Q: The target is ureidoglycolate lyase from Hyphomicrobiales: MSEITVSKLTRQAFADFGDVIETDGAENFEINNGSTVRYHDLAKVETLGENASTLINIFRGDQKVFPLEIDMMERHPFGSQAFIPLQGRPFLVVVSKDVDGVPGKPQAFLAAGNQGVNYSANTWHHPLLALEPDSDFVVVDRGGDGDNLEEYFFDKAFIIKSSFVNE

The starting binder is a nanobody: QLQLVETGGGLVKPGGSLRLSCVVSGFIVYFSAMAWVRQAPGKELEWVSDIYPFEEEIYYADSVKGRFTISTDNAKNTLYLQMSSLKPEDTAVYYCARINWLLPGSFDYWGQGTQVTVSS

Folding the sequences together gives this model.
């Protein structure tokens, strides 16, 4: 049984997988005669392939049960996918590097409720992992022609435990 | 169902100690930001302490530093406040609460509160 530890979500740690959407550390400047601060360029949206368009969606995730089994990963070859929490609730982000067309050992991050993520196109990730019932996210992704979903199922699941104590 | 249930309040003499507990169900304390807040009779709510268990960060109000210790037992999903060197000014209803990540300084869930009375 392979355990995955959960790490802090930072732009540096997530750089191989995509963008972290947060105001902390972002380039920003005033607009609208000083009445508004723009937090600039938080994510790069990718919309690839023929007849493709960028969609804005709401995903409502159910609470996941711990210990959490990570038995598969997915990726979207033709588009990025952003998840922006609407309710200030933390969630888990699970990604892996590509190893010859299959996902390597997953890495897990805790996204604080003021952090979103944007997976770059074709990045291995686990489907939404909400930690509370009816957790809502703005999701920006691709619609269009082509096969935009690739799944891989591990022979043995990885485990994330909810009780990481400092002993 | 989200529940935060405080226990451990009571009557104690000045200089005494109490330990407050907050048993949480419906969300994971380890992944959350938690606080103790108190309200003395006839006064506004006063922030006491914050804990971010995953981030390993703890903060205290100046009025309680060195006397109170916030902690969690993440396996029991429980928040604690160990209070020592209690003063009459610490008399209040004590609430556990979850900090709102989108509106720091505000709280999105509250317990029912537990009364602490410090009196001779």
């Amino acid at each position: 049984m392979s355990e995955i530890t959960v790490s802090k979500l930072t732009r540096q740690a997530f750089a191989d997988f995509g963008d972290v959407i947060e105001t902390d550390g972002a380039e920003n400047f005033e607009i609208n005669n000083g009445s508004t601060v723009r937090y600039h360029d938080l994510a790069k949206v990718e919309t690839l392939g023929e007849n493709a368009s960028t969609l804005i969606n709401i995903f409502r995730g159910d609470q996941k049960v711990f210990p959490l089994e990570i038995d598969m990963m997915e990726r979207h070859p033709f588009g990025s996918q952003a998840f922006i929490p609407l309710q200030g609730r933390p969630f888990l982000v699970v990604v892996s590097k590509d190893v010859d067309g299959v996902p390597g050992k997953p890495q897990a991050f805790l996204a604080a409720g003021n952090q979103g993520v944007n997976y770059s196109a074709n990045t291995w990730h686990h489907p939404l992992l909400a930690l509370e019932p009816d957790s809502d996210f703005v999701v920006v992704d691709r619609g269009g022609d082509g096969d935009n979903l690739e799944e891989y199922f591990f022979d043995k699941a990885f485990i994330i435990k909810s009780s990481f104590v400092n002993e | 169902q989200l529940q935060l249930v405080e226990t451990g309040g009571g009557l104690v003499k000045p200089g005494g100690s109490l330990r407050l507990s907050c048993v949480v169900s419906g969300f994971i304390v380890y992944f959350s930001a938690m606080a103790w807040v108190r309200q003395a009779p006839g006064k506004e709510l006063e922030w006491v302490s914050d804990i971010y268990p995953f981030e390993e960060e703890i903060y205290y109000a100046d009025s309680v530093k060195g006397r109170f210790t916030i902690s969690t037992d993440n396996a029991k999903n429980t928040l604690y406040l160990q209070m020592s060197s209690l003063k009459p000014e610490d008399t209040a209803v004590y609430y556990c609460a979850r900090i709102n990540w989108l509106l720091p300084g505000s709280f999105d869930y509250w317990g029912q509160g537990t009364q602490v009375t410090v009196s001779s």

Where do they meet?

A: Mostly on target loops, including Val6 to Lys8, Leu86 to Pro90 and Ala112 to Asn114, along with strand residue Leu110 and helical Phe164. Numbering is sequential along each chain, with no antibody scheme. All structures and binding effects here are computed and would need confirming by experiment.

Q: In CDR1, Gly26 grazes target Gln63 and Tyr30 rests on target Phe164. Do G26W and Y30I make a stronger partner than our first template, the starting design?

A: No, a predicted equivalent, so the template stays. Trp26 makes a backbone hydrogen bond to target Gln63 and meets Pro133, while Ile30 keeps the Phe164 contact. The added contacts bring no evident net gain.

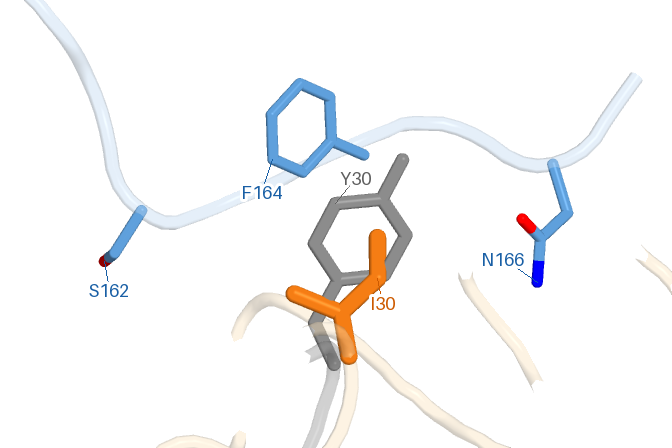
Y30I near target Phe164, with the old side chain gray, the new one orange and target residues blue. Only one of the repeated predictions is pictured each time, with dashes for its possible hydrogen bonds; a bond that most other predictions lack is treated as absent in the text.

Q: Glu56 in CDR2 has no lasting target contact. Does E56N improve, impair or maintain binding?

A: It likely maintains it, and is not kept. Asn56 is equally unengaged, which may be why losing the charge matters little.

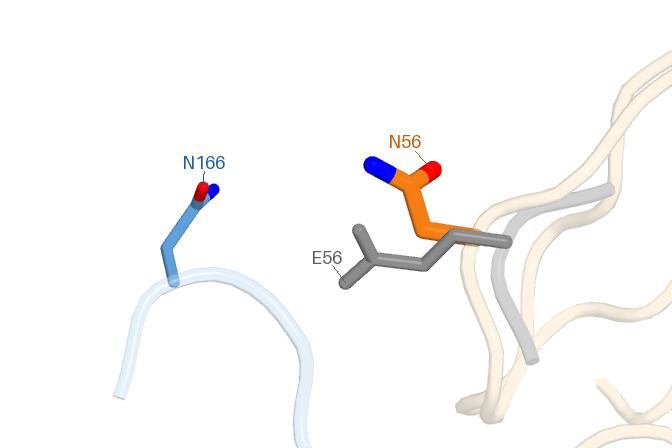
E56N with target Asn166.

Q: Phe54 in CDR2 lies against target Val6, Ser7, Lys8 and Leu110. Does F54Q weaken binding?

A: Yes, greatly in the prediction, and no reliable pose emerges. Polar glutamine probably cannot replace a broad ring against valine, leucine and lysine's hydrocarbon stem.

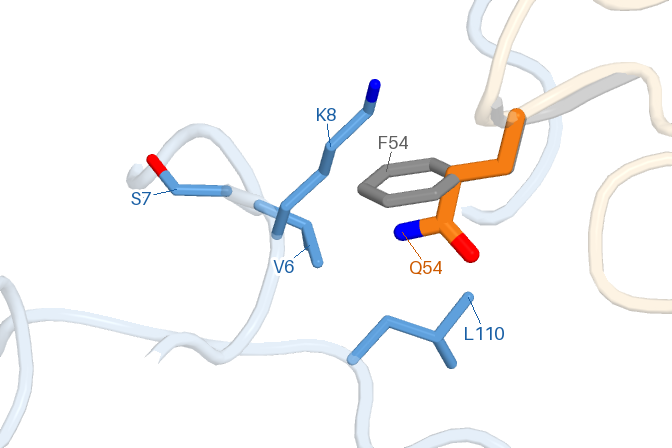
F54Q laid onto the template's pose, beside target Val6, Ser7, Lys8 and Leu110.

Q: Phe31 in CDR1 touches target Phe66, Leu110 and Leu131. Would F31I compromise the binder's hold?

A: Unlikely; the predicted hold tightens, and this becomes the template. Ile31 trades target Phe66 for Pro90 and Phe164. Binder Phe54 also gains target Phe164, and binder Trp101 gains Pro90. A smaller hydrophobic side chain may let the neighboring loops settle closer.

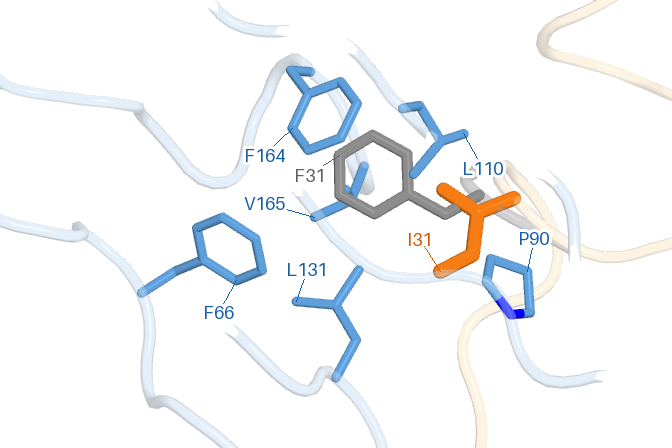
F31I among target Phe66, Pro90, Leu110, Leu131 and Phe164.

Q: Binder Ile31 and Phe54 now share target Leu110 and Phe164. Do I31T and F54M give the target a stronger partner?

A: No, a far weaker one is predicted, with no dependable placement. Threonine brings a hydroxyl to a greasy patch and methionine lacks the flat ring; either could be responsible.

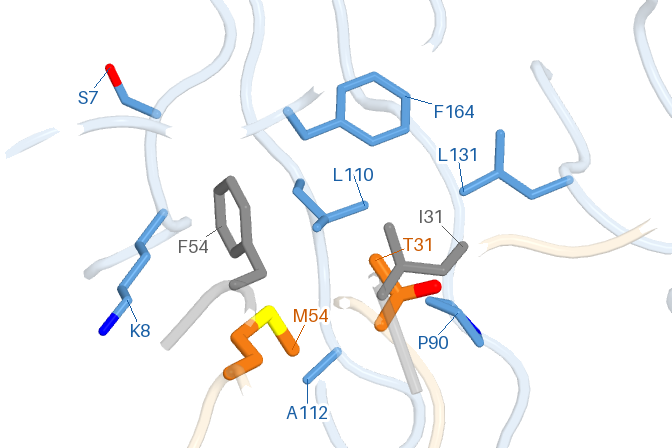
I31T and F54M near target Lys8, Pro90, Leu110 and Phe164.

Q: In CDR3, Arg98 forms a salt bridge with target Glu132, close to positive Arg89, and Trp101 covers target Gly88, Pro90 and Ala112 to Asn114. What is the estimate for R98A and W101Y, with I31F beside target Leu110?

A: They likely impair binding, so the template stays. The pose shifts: Ala98 loses the bridge, Tyr101 gives up target Gly88 and Pro90, and binder Phe54 leaves Phe164. Phe31 spreads across more of the target and binder Tyr109 hydrogen-bonds to Glu132, apparently without compensating. No single mutation can be blamed.

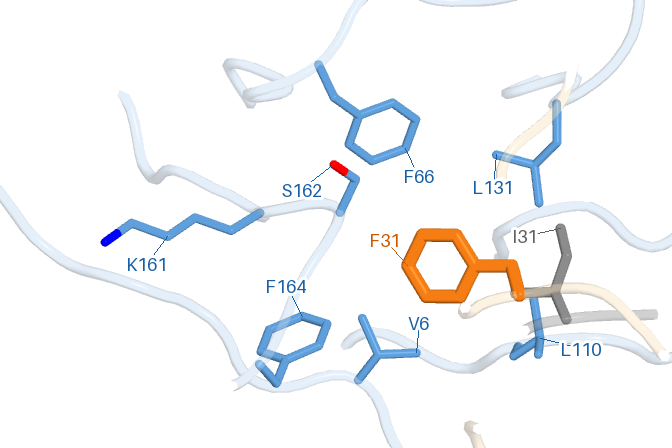
I31F among target Val6, Phe66, Leu110, Leu131 and Phe164.

Q: Tyr52 in CDR2 has no regular target partner, while Trp101 still spans those two target loops. Do Y52F and W101E weaken binding?

A: No, they strengthen predicted binding, and both enter the template. Phe52 stays unengaged, and Glu101 touches only target Gly113 and Asn114. Binder Glu55 now reaches target Lys8, and binder Leu102 reaches Leu86. Less bulk at 101 may help its neighbor settle, though the two mutations are not separated.

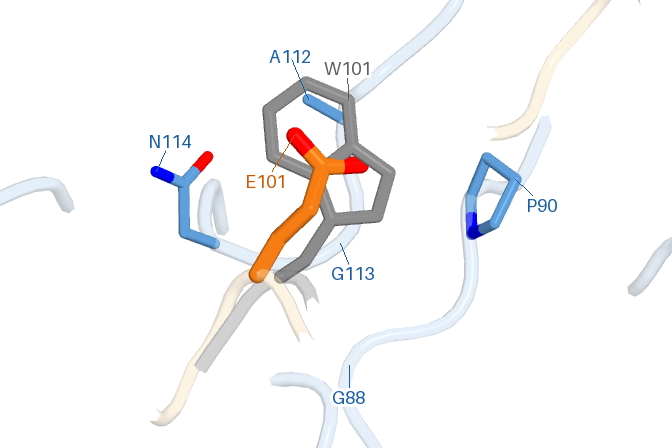
W101E beside target Gly88, Pro90, Gly113 and Asn114.

Q: Binder Arg98 pairs with target Glu132, and binder Leu102 nestles against target Leu86, Gln87, Gly88 and Asn114. Would R98S and L102T compromise the hold?

A: Yes, likely severely, and the pose becomes uncertain. Losing a salt bridge and a hydrophobic contact together plausibly leaves CDR3 poorly anchored.

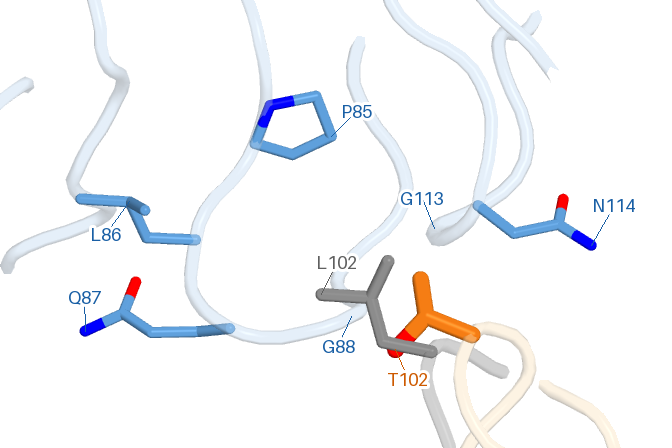
L102T laid onto the template's pose, near target Leu86, Gln87, Gly88 and Asn114.

Q: Binder Tyr30 touches target Phe164 and Val165, binder Pro53 has no stable contact, and binder Glu101 meets Gly113 and Asn114. Do Y30F, P53V and E101R make a stronger partner?

A: No, a much weaker one by prediction. Phe30 meets target Leu110 and Phe164, Val53 stays unengaged, and binder Ile28 loses Val165. Arg101 hydrogen-bonds to the backbone of target Gly88 and lies against Arg89 and Pro90. Repulsion from Arg89 could contribute, but so could the other mutations.

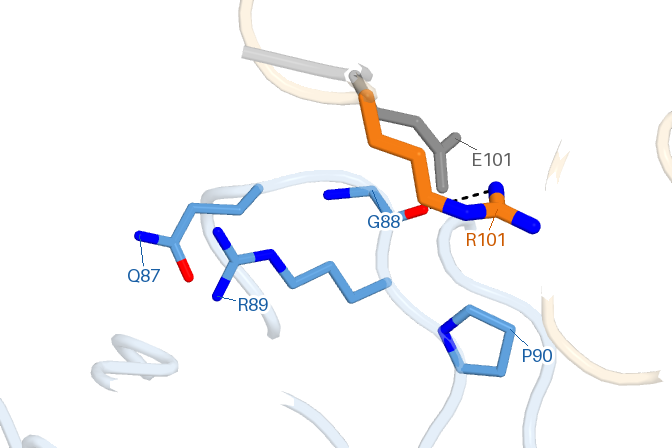
E101R near target Gly88, Arg89 and Pro90, with the old binder laid onto the new pose.

Q: Binder Ile31 contacts target Pro90, Leu110, Leu131 and Phe164. Does I31V improve, impair or maintain binding?

A: It likely maintains it, and the template keeps isoleucine. Val31 loses only target Leu131, while binder Phe27 picks up Glu132. Either branched hydrophobic residue seems to fit.

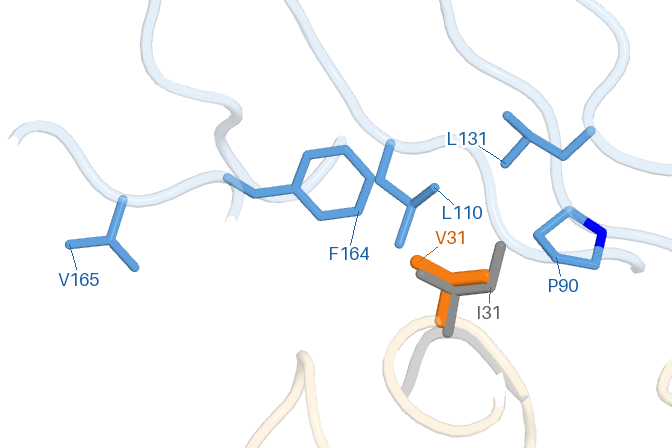
I31V among target Pro90, Leu110, Leu131 and Phe164.

Q: Binder Phe54 covers the patch around target Leu110. In CDR3, Asn100 brushes target Gly88, and Glu101 meets target Gly113 and Asn114. Do F54L, N100D and E101Q weaken binding?

A: Yes, a large loss is predicted, with no trustworthy pose. Removing the ring is a plausible cause, given F54Q, but this round does not isolate it.

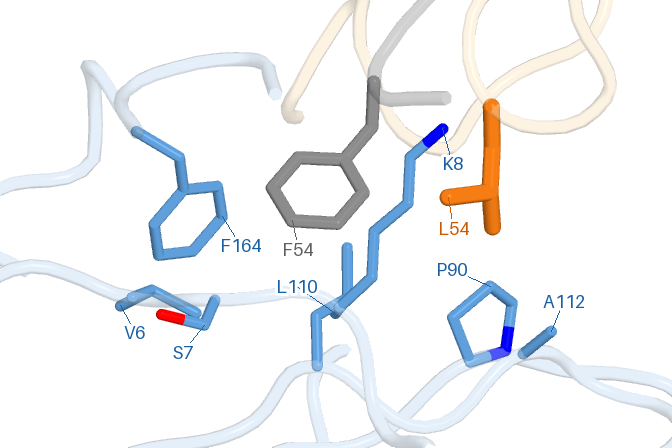
F54L near target Val6, Lys8, Leu110 and Phe164.

Q: From those same Phe54 and Glu101 contacts, would F54V and E101A loosen the hold?

A: Yes, probably by a lot. Again the binder cannot be placed reliably. Valine is hydrophobic but may be too short to span the patch, and alanine's share is unknown.

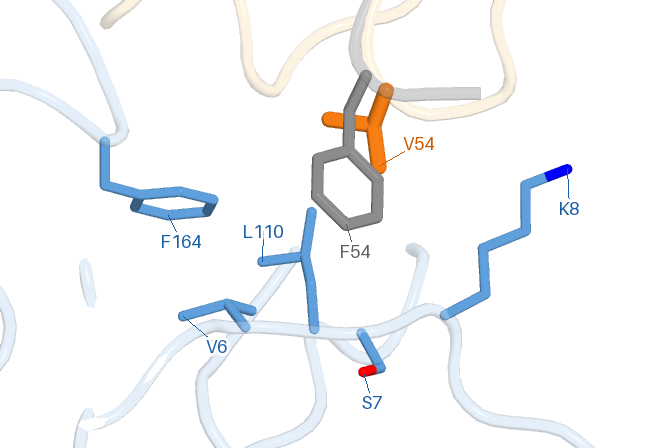
F54V laid onto the template's pose, beside target Val6, Lys8, Leu110 and Phe164.

Q: Binder Arg98 has both an attractive target neighbor, Glu132, and a repulsive one, Arg89. Does R98L alone make a stronger partner?

A: No, the modelled partner is far weaker. Leu98 only skims target Arg89, although binder Ser32 gains a hydrogen bond to Glu132. The salt bridge appears worth more than relief from the like charge.

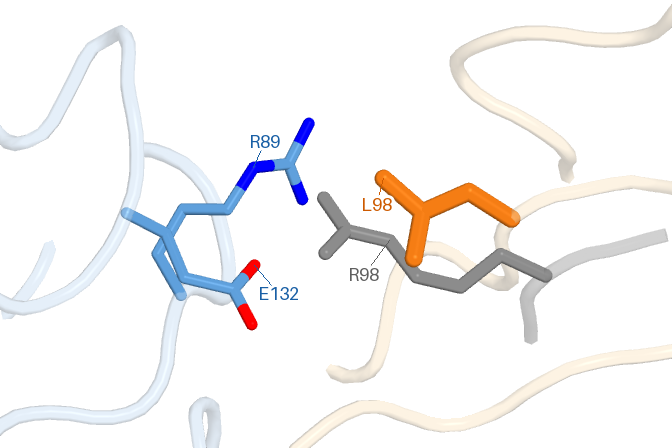
R98L with target Arg89 and Glu132.

Q: Binder Tyr30 rests on target Phe164 and Val165, and binder Glu55 on target Lys8. What is the estimate for Y30M with E55D?

A: They likely impair binding greatly. Met30 keeps only Val165, and Asp55 disengages. Binder Glu56 gains a salt bridge to Lys8, but binder Ile28, Ile31 and Phe54 lose target Val165, Leu131 and Val6, respectively. The thinner hydrophobic packing probably outweighs the new charge pair.

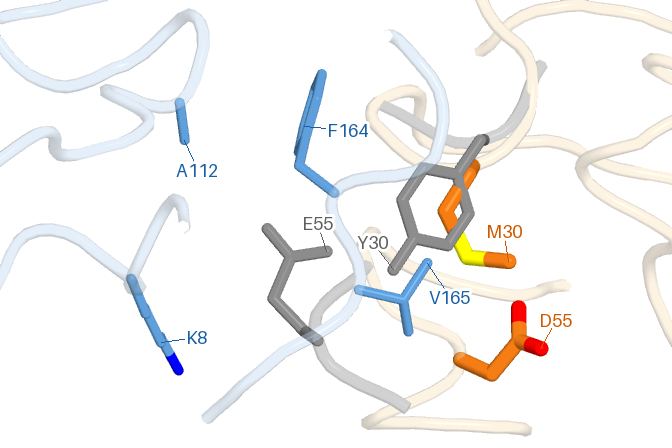
Y30M and E55D near target Lys8, Phe164 and Val165.

Q: With the template's Glu55 against target Lys8 and its Arg98 bridging to Glu132, do E55D and R98Q weaken binding?

A: Yes, sharply in the prediction. The binder adopts another pose, with Asp55 unengaged and Gln98 hydrogen-bonding to target Ser162 and touching Ser163. Neutral glutamine cannot keep the salt bridge, which may help orient the binder, though E55D could also contribute.

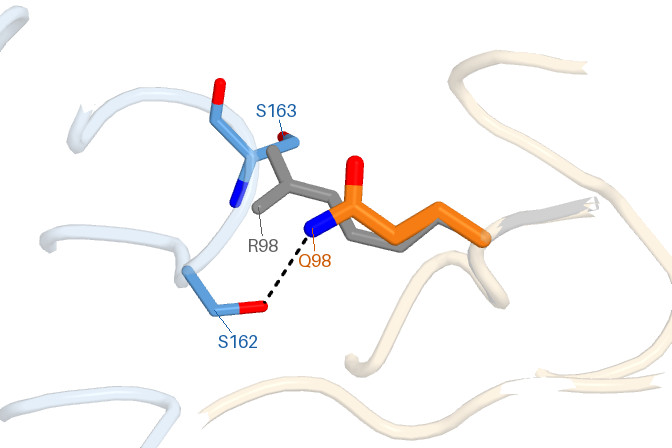
R98Q near target Ser162 and Ser163, with the old binder laid onto the new pose.

Q: Binder Ile28 touches target Val165, binder Glu55 touches Lys8, and binder Glu101 touches Gly113 and Asn114. Would I28W, E55W and E101L compromise the hold?

A: Unlikely; it is expected to tighten, and all three are kept. Trp28 adds target Phe66, Trp55 adds target Leu110 and Ala112, and Leu101 retains only Asn114. The large rings plausibly cover more hydrophobic surface, but the credit belongs to the set.

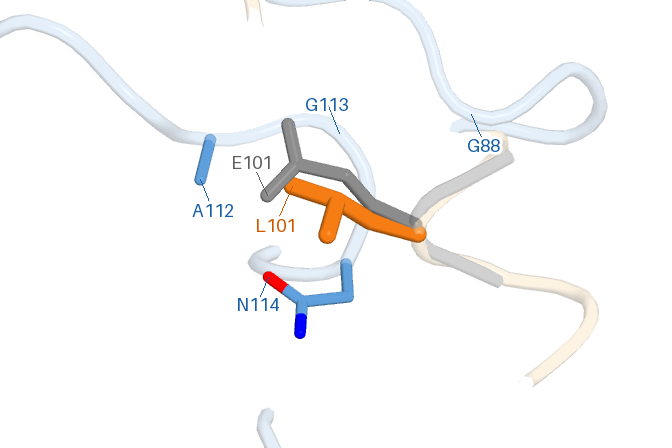
E101L near target Gly113 and Asn114.

Q: Which design comes out best overall?

A: That one, with predicted binding far better than the start. It carries I28W, F31I, Y52F, E55W and W101L: QLQLVETGGGLVKPGGSLRLSCVVSGFWVYISAMAWVRQAPGKELEWVSDIFPFWEEIYYADSVKGRFTISTDNAKNTLYLQMSSLKPEDTAVYYCARINLLLPGSFDYWGQGTQVTVSS

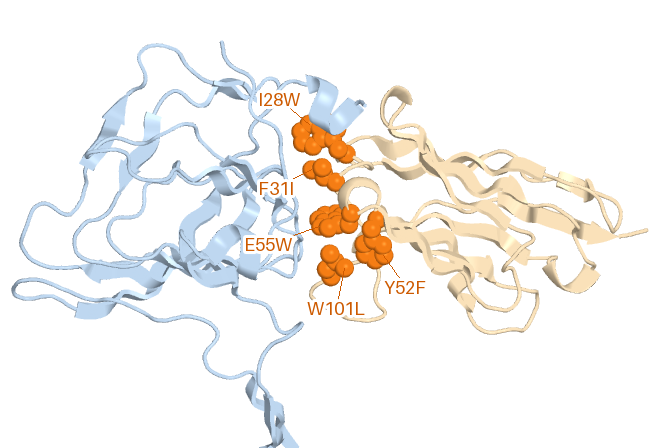
The final complex, with the target pale blue, the binder pale orange and side chains that differ from the start as orange spheres.

Q: What does this target want from a binder?

A: The predictions favor hydrophobic cover around target Leu110 and Phe164, from phenylalanine at binder position 54 and isoleucine or valine at 31, plus arginine at 98 to pair with target Glu132. Single mutations support those choices.

With less direct evidence, they favor tryptophans at binder positions 28 and 55 to widen that cover, Tyr30 against the target helix, and Leu102 against the target's Leu86 loop. Position 101 accommodates glutamate or leucine.

They argue against replacing binder Phe54 or Arg98 and, more tentatively, against threonine at 31 or 102, aspartate at 55, or a positive charge at 101 beside target Arg89.